Nanobody variants against a bacterial SpoVT-AbrB domain-containing protein

Target, the SpoVT-AbrB domain-containing protein: MPQMTKGGKYIFGWSKIKKDGKLSLPTMVIKEYKLEKEKYIYIVSGSKQTGGFCVMPESLLSDSKLNSILVRNKCLAERSLKEGELILYKGRMYGWLSLNGTNVNIPQSLMDSLGVNIGDKLLAIRSSNIAFTMGFRGSLIDKANNFTGKIETF

Starting nanobody, numbered sequentially along the chain: QVQLQESGGGLVQAGGSLRLSCTTSGFLSGDYVNSWFRQAPGEEREFVGAIPTNGNLTDYADSVKGRFTISRDNAKNTFYLQMNSLKTEDTAVYYCAKQKLSGDPDTEPVPDYWGQGTQVTVSS

Predicted complex (target, then binder):
């Protein structure tokens, strides 16, 4: 299992944005966050300057202290919001995406808001027991790009 | 060194309007959410509304929705709170704040920078 740098975050691997916006999640993410049975994920979107987003699997979010996000925003809980469309709630931007097996489809509108394109790589990073990050820019991304070992790309 | 300064507070009759401004001095790297909070005597500071530095999404507390409008002018490093149809319940010290946009869902969304506050008093 790749873990980069002294005192660093656990890295699951890279995911490349494929043609049509498809993003395959690393196998270790699927196992650790038990995504095999999830149909939906919730996201906390970054900005065009950072390009990344955090993922919270539906069941883990629902069972956590952060369930208030869904309680207070029925458009997220009921997924009446368009897939990948964002809302602002208490200083953060939230949305939802469908999960099909190991794949998430990133709608063009979300790619535009993040400033990412087909062919870009996102780094899958452990954030907590309920959330992982798909990172695009930042010091950890720079370190991962300069890592002398191998970080698998999915 | 980053500093936020509110202006535009004062005394106004119920039903009236006020516009608050928040100007940022100093350099901020990254993307932020610009927000307004308020605190009445003896009460906790409460969220009023927010707008990110980039994009057009807004968020408002239910108690002010439809009456208050938040906006920004990035060229002036300033964001605003237009308060209409003011009620005596809107009397408070109003604080502007900036919170770095973060994808960490496990932390409480708390502002990184606060202004000093400006008094708004709504008389009947």

None of these binders was made or tested, and all structures and outcomes were computed.

In trial 1, incorporating p.Thr58Phe/p.Pro109Val sharply reduced predicted affinity, and the starting design remained the parent. Binder Thr58 in CDR2 had grazed target Leu88, and Pro109 in CDR3 had grazed target Lys90 and Arg92. The variant could not be placed reliably, and such faint contacts did not explain so large a loss.

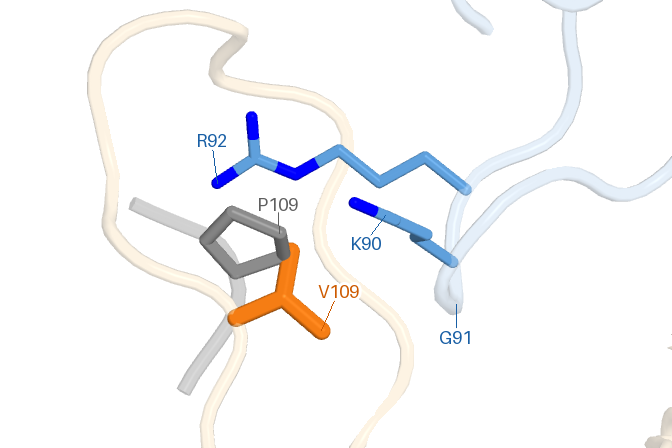
The p.Pro109Val site, with the old side chain gray, the new one orange and target Lys90, Gly91 and Arg92 blue. These views use one predicted model apiece and draw its polar contacts as dashes; the text follows the consensus of the predictions, so the two can differ.

In trial 2, predicted affinity following p.Gly55Thr/p.Gln99His turned out higher, and this variant became the parent. In CDR3, Gln99 had only brushed target Lys90 and Gly91, whereas His99 lay against Gly91 and hydrogen-bonded to its backbone. In CDR2, Thr55 lightly touched target Met93, and Pro52 gained contact with target Leu88. The new hydrogen bond may have helped, but neither mutation was tried alone.

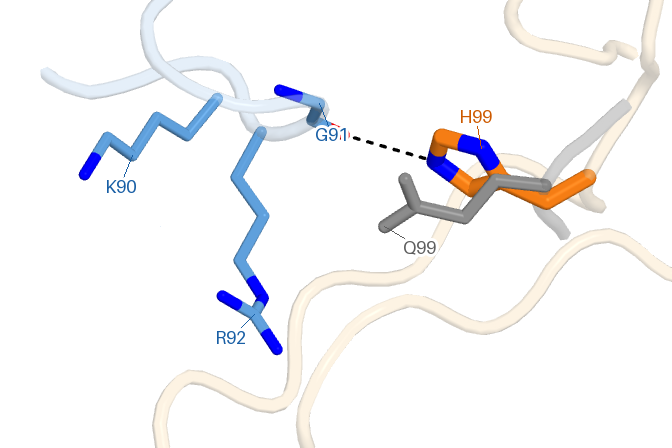
The p.Gln99His site beside target Lys90, Gly91 and Arg92.

The short version for p.Ala50Phe/p.Pro105Ala, trial 3: much worse predicted binding, so the parent stayed. Binder Ala50 in CDR2 had just reached target Leu88, while Pro105 in CDR3 had rested on target Val44, Cys54 and Met56. No dependable complex emerged. Phenylalanine may have crowded its surroundings, or alanine may have covered too little of that hydrophobic patch.

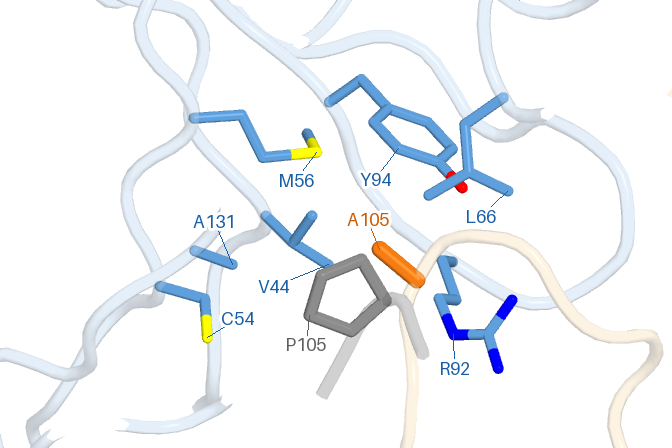
The p.Pro105Ala mutation overlaid on the parent's pose, near target Val44, Cys54 and Met56.

In trial 4, introducing p.Leu101His/p.Pro105Tyr into CDR3 lowered modelled affinity, and neither was kept. His101 preserved leucine's contacts with target Ser47 and Met93. Tyr105 left target Val44, reached Leu66, Ile130 and Ala131, and hydrogen-bonded to Ser128, which lost its bond to binder Asp106. Both replacements added polar groups to largely nonpolar contacts, possibly outweighing the wider reach.

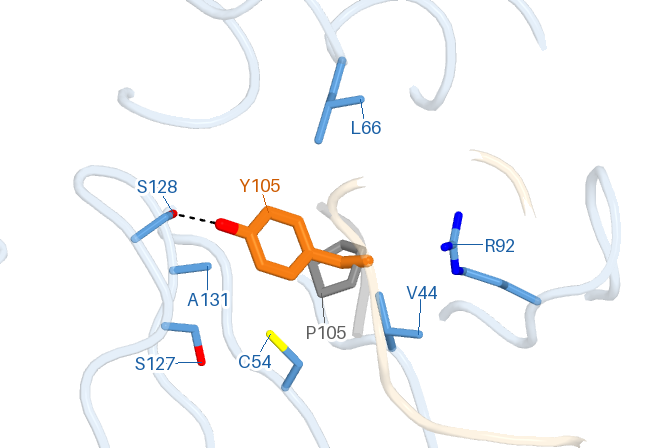
The p.Pro105Tyr site among target Val44, Cys54, Leu66 and Ser128.

In trial 5, computed affinity after p.Ser102Asp/p.Gly103Pro came out about the same, and the parent was retained. Both original CDR3 residues had only skimmed the target. Asp102 made a backbone hydrogen bond to target Arg92, and Pro103 settled against target Val44 and Gly46, but the added contacts brought no clear benefit.

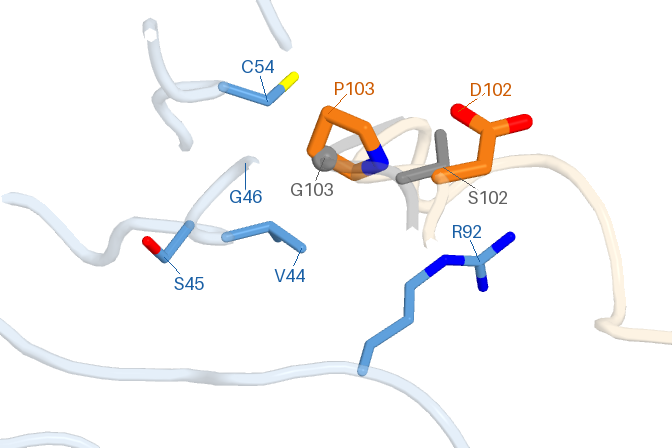
The p.Ser102Asp/p.Gly103Pro pair with target Val44, Gly46 and Arg92.

For p.Asp59His/p.Pro109Leu, trial 6, the prediction was far worse binding, and both were dropped. Asp59 in CDR2 had contacted target Leu88 and Tyr89 and hydrogen-bonded to the Lys90 backbone, while binder Pro109 had leaned on target Arg92. The variant had no reliable placement. Losing either a compact hydrogen-bond acceptor or proline's restraint on the loop could have been responsible.

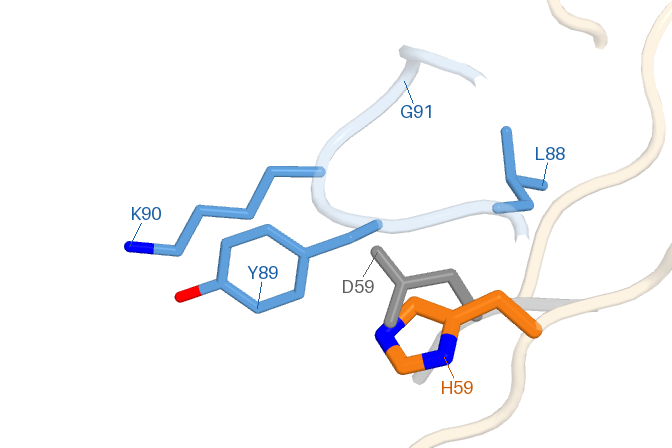
The p.Asp59His site beside target Leu88, Tyr89 and Lys90.

In trial 7, incorporating p.Asp31Leu/p.Ser102Asp/p.Gly103Thr greatly reduced expected affinity, leaving the parent in place. In CDR1, Leu31 traded aspartate's contact with target Ser47 for one with Leu114. Binder Asp102 formed a salt bridge with target Arg92, and Thr103 fitted against target Ser45 through Ser47, Phe53 and Cys54, pairing backbones with Gly46. Binder Asn54 gained hydrogen bonds to target Asp112 and Ser113, while binder Asp106 lost its bond to target Ser128. These scattered changes suggested a shifted, less favorable fit despite the new contacts.

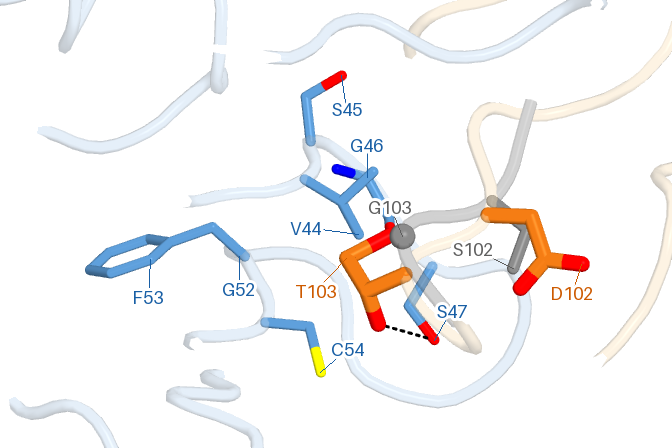
The p.Ser102Asp/p.Gly103Thr pair with target Ser45, Gly46, Ser47 and Phe53.

In trial 8, predicted affinity following p.Ala50Phe/p.Ser102Asp was far lower, and the variant was set aside. Binder Ala50 had made only a glancing contact with target Leu88, as had binder Ser102 with target Val44, Ser45 and Arg92. The new binding arrangement was uncertain. Because Asp102 had been tolerated in trial 5 and both Phe50 variants fared badly, bulk at position 50 was the likelier cause.

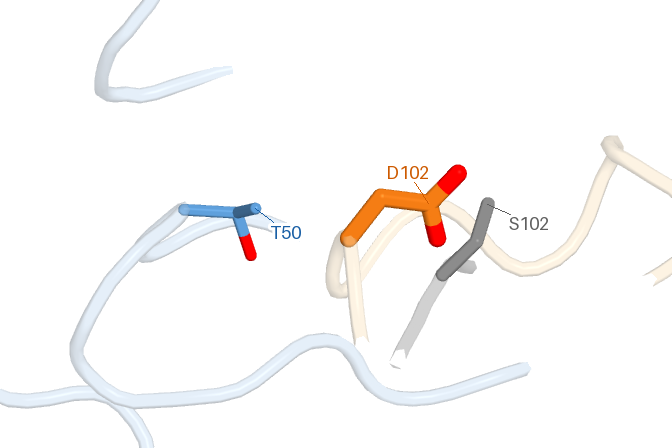
The p.Ser102Asp mutation overlaid on the parent's pose, with target Thr50.

The short version for p.Asp31Leu/p.Leu57Met/p.Asp104Glu, trial 9: much weaker modelled binding, and no change of parent. Leu57 in CDR2 had nestled against target Leu86, Ile87 and Met93, a nonpolar surface suited to leucine. Binder Asp31 had touched target Ser47, and the backbone of binder Asp104 had bonded to target Arg92. Without a trustworthy complex the cause stayed unresolved, although Leu31 had now appeared in two large losses.

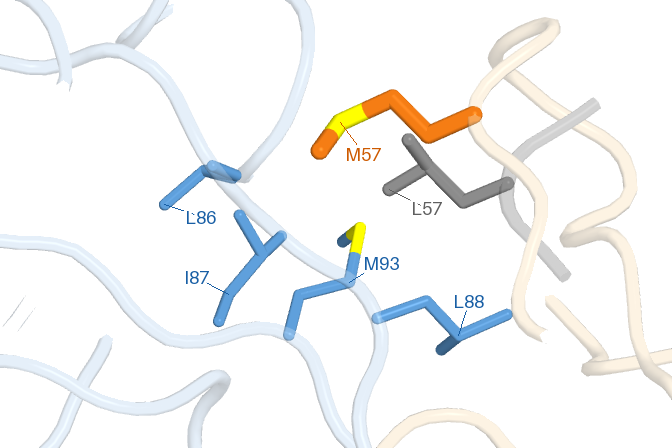
The p.Leu57Met site against target Leu86, Ile87, Leu88 and Met93.

In trial 10, adding p.His99Asp/p.Gly103Pro/p.Asp106His boosted predicted affinity, and all three CDR3 mutations entered the parent. Asp99 replaced histidine's contacts at target Gly91 with a salt bridge to Arg92. Pro103 lay against target Gly46 and Phe53. His106 gave up aspartate's bond to target Ser128 and hydrogen-bonded to Arg92 and the Lys90 backbone. Binder Glu108 gained a salt bridge with target Lys90, although binder Thr107 and Pro109 lost contacts with Arg92. Better pairing with these two basic target residues plausibly contributed.

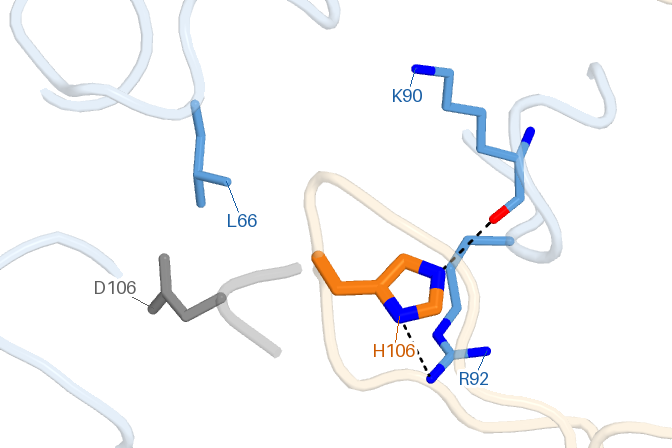
The p.Asp106His site, with the earlier binder overlaid on the new pose, near target Leu66, Lys90 and Arg92.

In trial 11, modelled affinity following p.Ser102Glu/p.Glu108Asp was essentially unchanged, so the parent stood. Binder Glu102 kept the backbone bond to target Arg92, while the shorter Asp108 lost the salt bridge to target Lys90. A new salt bridge between binder Asp104 and target Arg92 may have compensated.

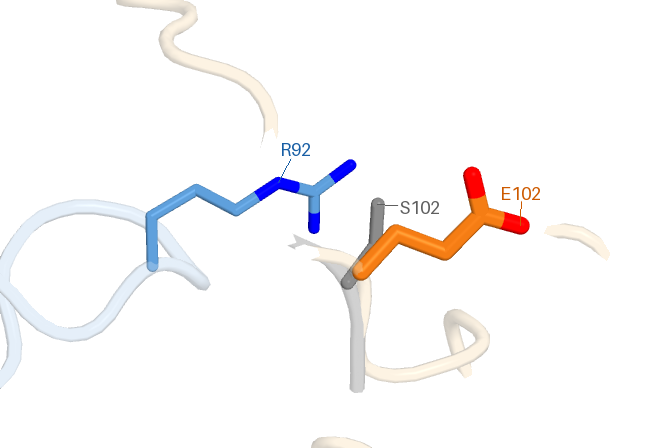
The p.Ser102Glu site beside target Arg92.

For p.Gly30Asp/p.Asp59Ile, trial 12, the forecast was much worse binding, and neither was carried forward. Gly30 in CDR1 had scarcely met target Gln49, whereas binder Asp59 had held target Leu88, Tyr89 and the Lys90 backbone. No convincing placement was found. An isoleucine side chain cannot hydrogen-bond, so this result and trial 6 suggested a need for Asp59, though neither isolated it.

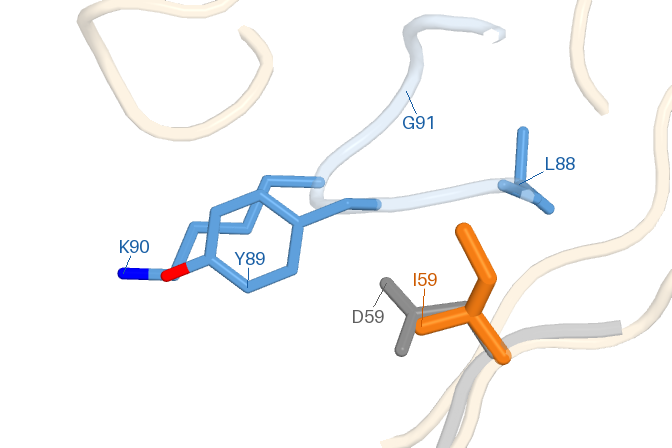
The p.Asp59Ile mutation overlaid on the parent's pose, near target Leu88, Tyr89 and Lys90.

In trial 13, incorporating p.Asp31Arg/p.Asp99Gly cut computed affinity severely, and the parent was kept. Binder Asp31 had brushed target Ser47 and Gln49, and Asp99 had paired with target Arg92. The variant's position was uncertain, but glycine could not supply that salt bridge, and arginine may have been unwelcome near target Lys48.

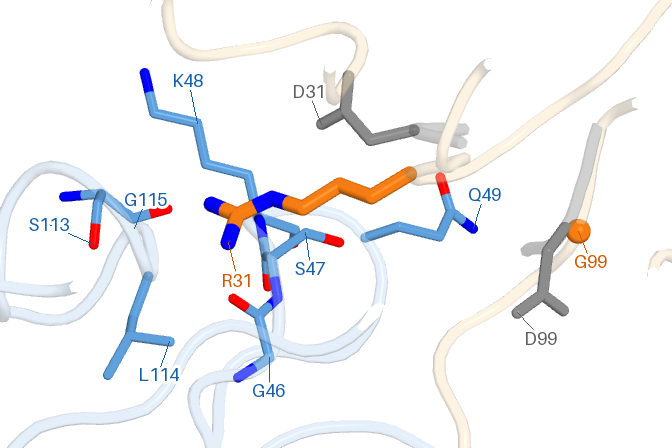
The p.Asp31Arg/p.Asp99Gly variant overlaid on the parent's pose, with target Ser47, Lys48 and Gln49.

In trial 14, expected affinity after p.Pro105Met/p.His106Gln/p.Glu108Trp turned out far lower, and all three were discarded. Met105 kept target Val44 and Cys54 but exchanged Met56 and Leu66 for Tyr94. Gln106 bonded to the backbone of target Ser127 in place of Lys90 and Arg92. Trp108 spread over target Leu66, Ile69, Tyr89 and Lys90 but could not form glutamate's salt bridge. The extra nonpolar contact apparently did not repay these losses, even with a new salt bridge from binder Asp62 to target Arg72.

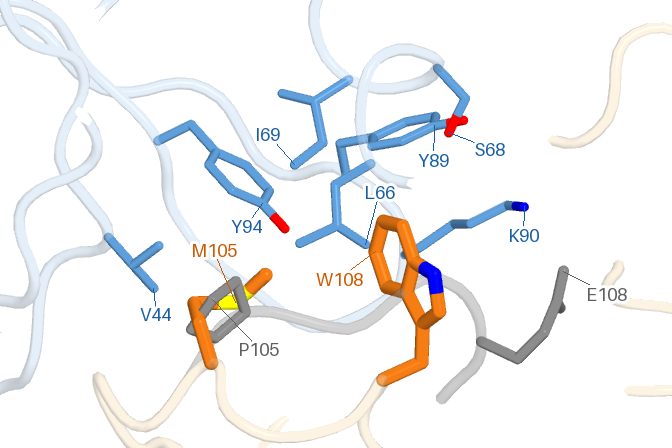
The p.Pro105Met/p.Glu108Trp pair with target Val44, Leu66, Ile69, Lys90 and Tyr94.

The short version for p.Asn54Phe/p.Ser102Trp, trial 15: better predicted binding, and a new parent. In CDR2, Phe54 pressed against target Ser47 and Met93, which asparagine had hardly reached. Trp102 added contact with target Thr50 and kept the backbone bond to Arg92. Binder Asp31 gained a hydrogen bond to target Ser47, and binder Asp104 a salt bridge to target Arg92. The two rings probably filled underused space, though their separate contributions were unknown.

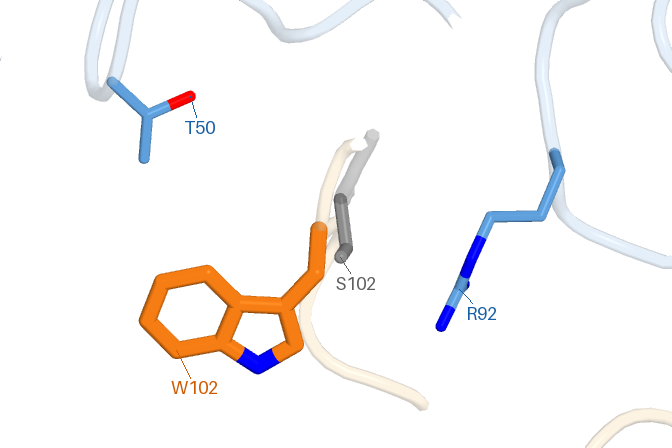
The p.Ser102Trp site with target Thr50 and Arg92.

The trial 15 variant was the best overall and was predicted to bind far better than the start. It carried p.Asn54Phe/p.Gly55Thr/p.Gln99Asp/p.Ser102Trp/p.Gly103Pro/p.Asp106His, and its interface was modelled with confidence.

Final sequence: QVQLQESGGGLVQAGGSLRLSCTTSGFLSGDYVNSWFRQAPGEEREFVGAIPTFTNLTDYADSVKGRFTISRDNAKNTFYLQMNSLKTEDTAVYYCAKDKLWPDPHTEPVPDYWGQGTQVTVSS

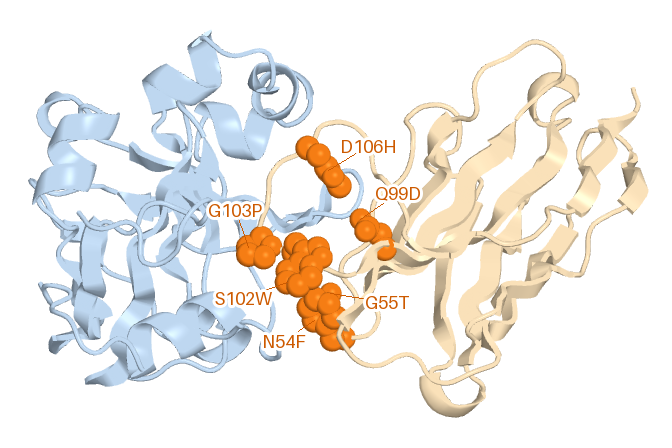
The whole final complex, with the target pale blue, the binder pale orange and side chains differing from the start as orange spheres.

Overall, the predictions favored a binder that surrounded target Lys90 and Arg92 with acidic and hydrogen-bonding groups. Binder Asp99, Asp104 and Glu108 supplied salt bridges, while Asp59 and His106 engaged the target's Lys90 backbone. They also favored nonpolar binder residues over the target's strands: Pro52, Phe54, Leu57 and Leu101 around target Leu86, Leu88 and Met93, and compact prolines at 103 and 105 toward target Phe53, Val44 and Met56. The target loop from Ser47 to Thr50 suited binder Asp31 and Trp102.

The changes to avoid, all inferred from combined mutations, were bulk at binder position 50, replacement of Asp31, Asp59, Pro105 or Pro109, and removal of the polar contacts to target Lys90 and Arg92 without compensation.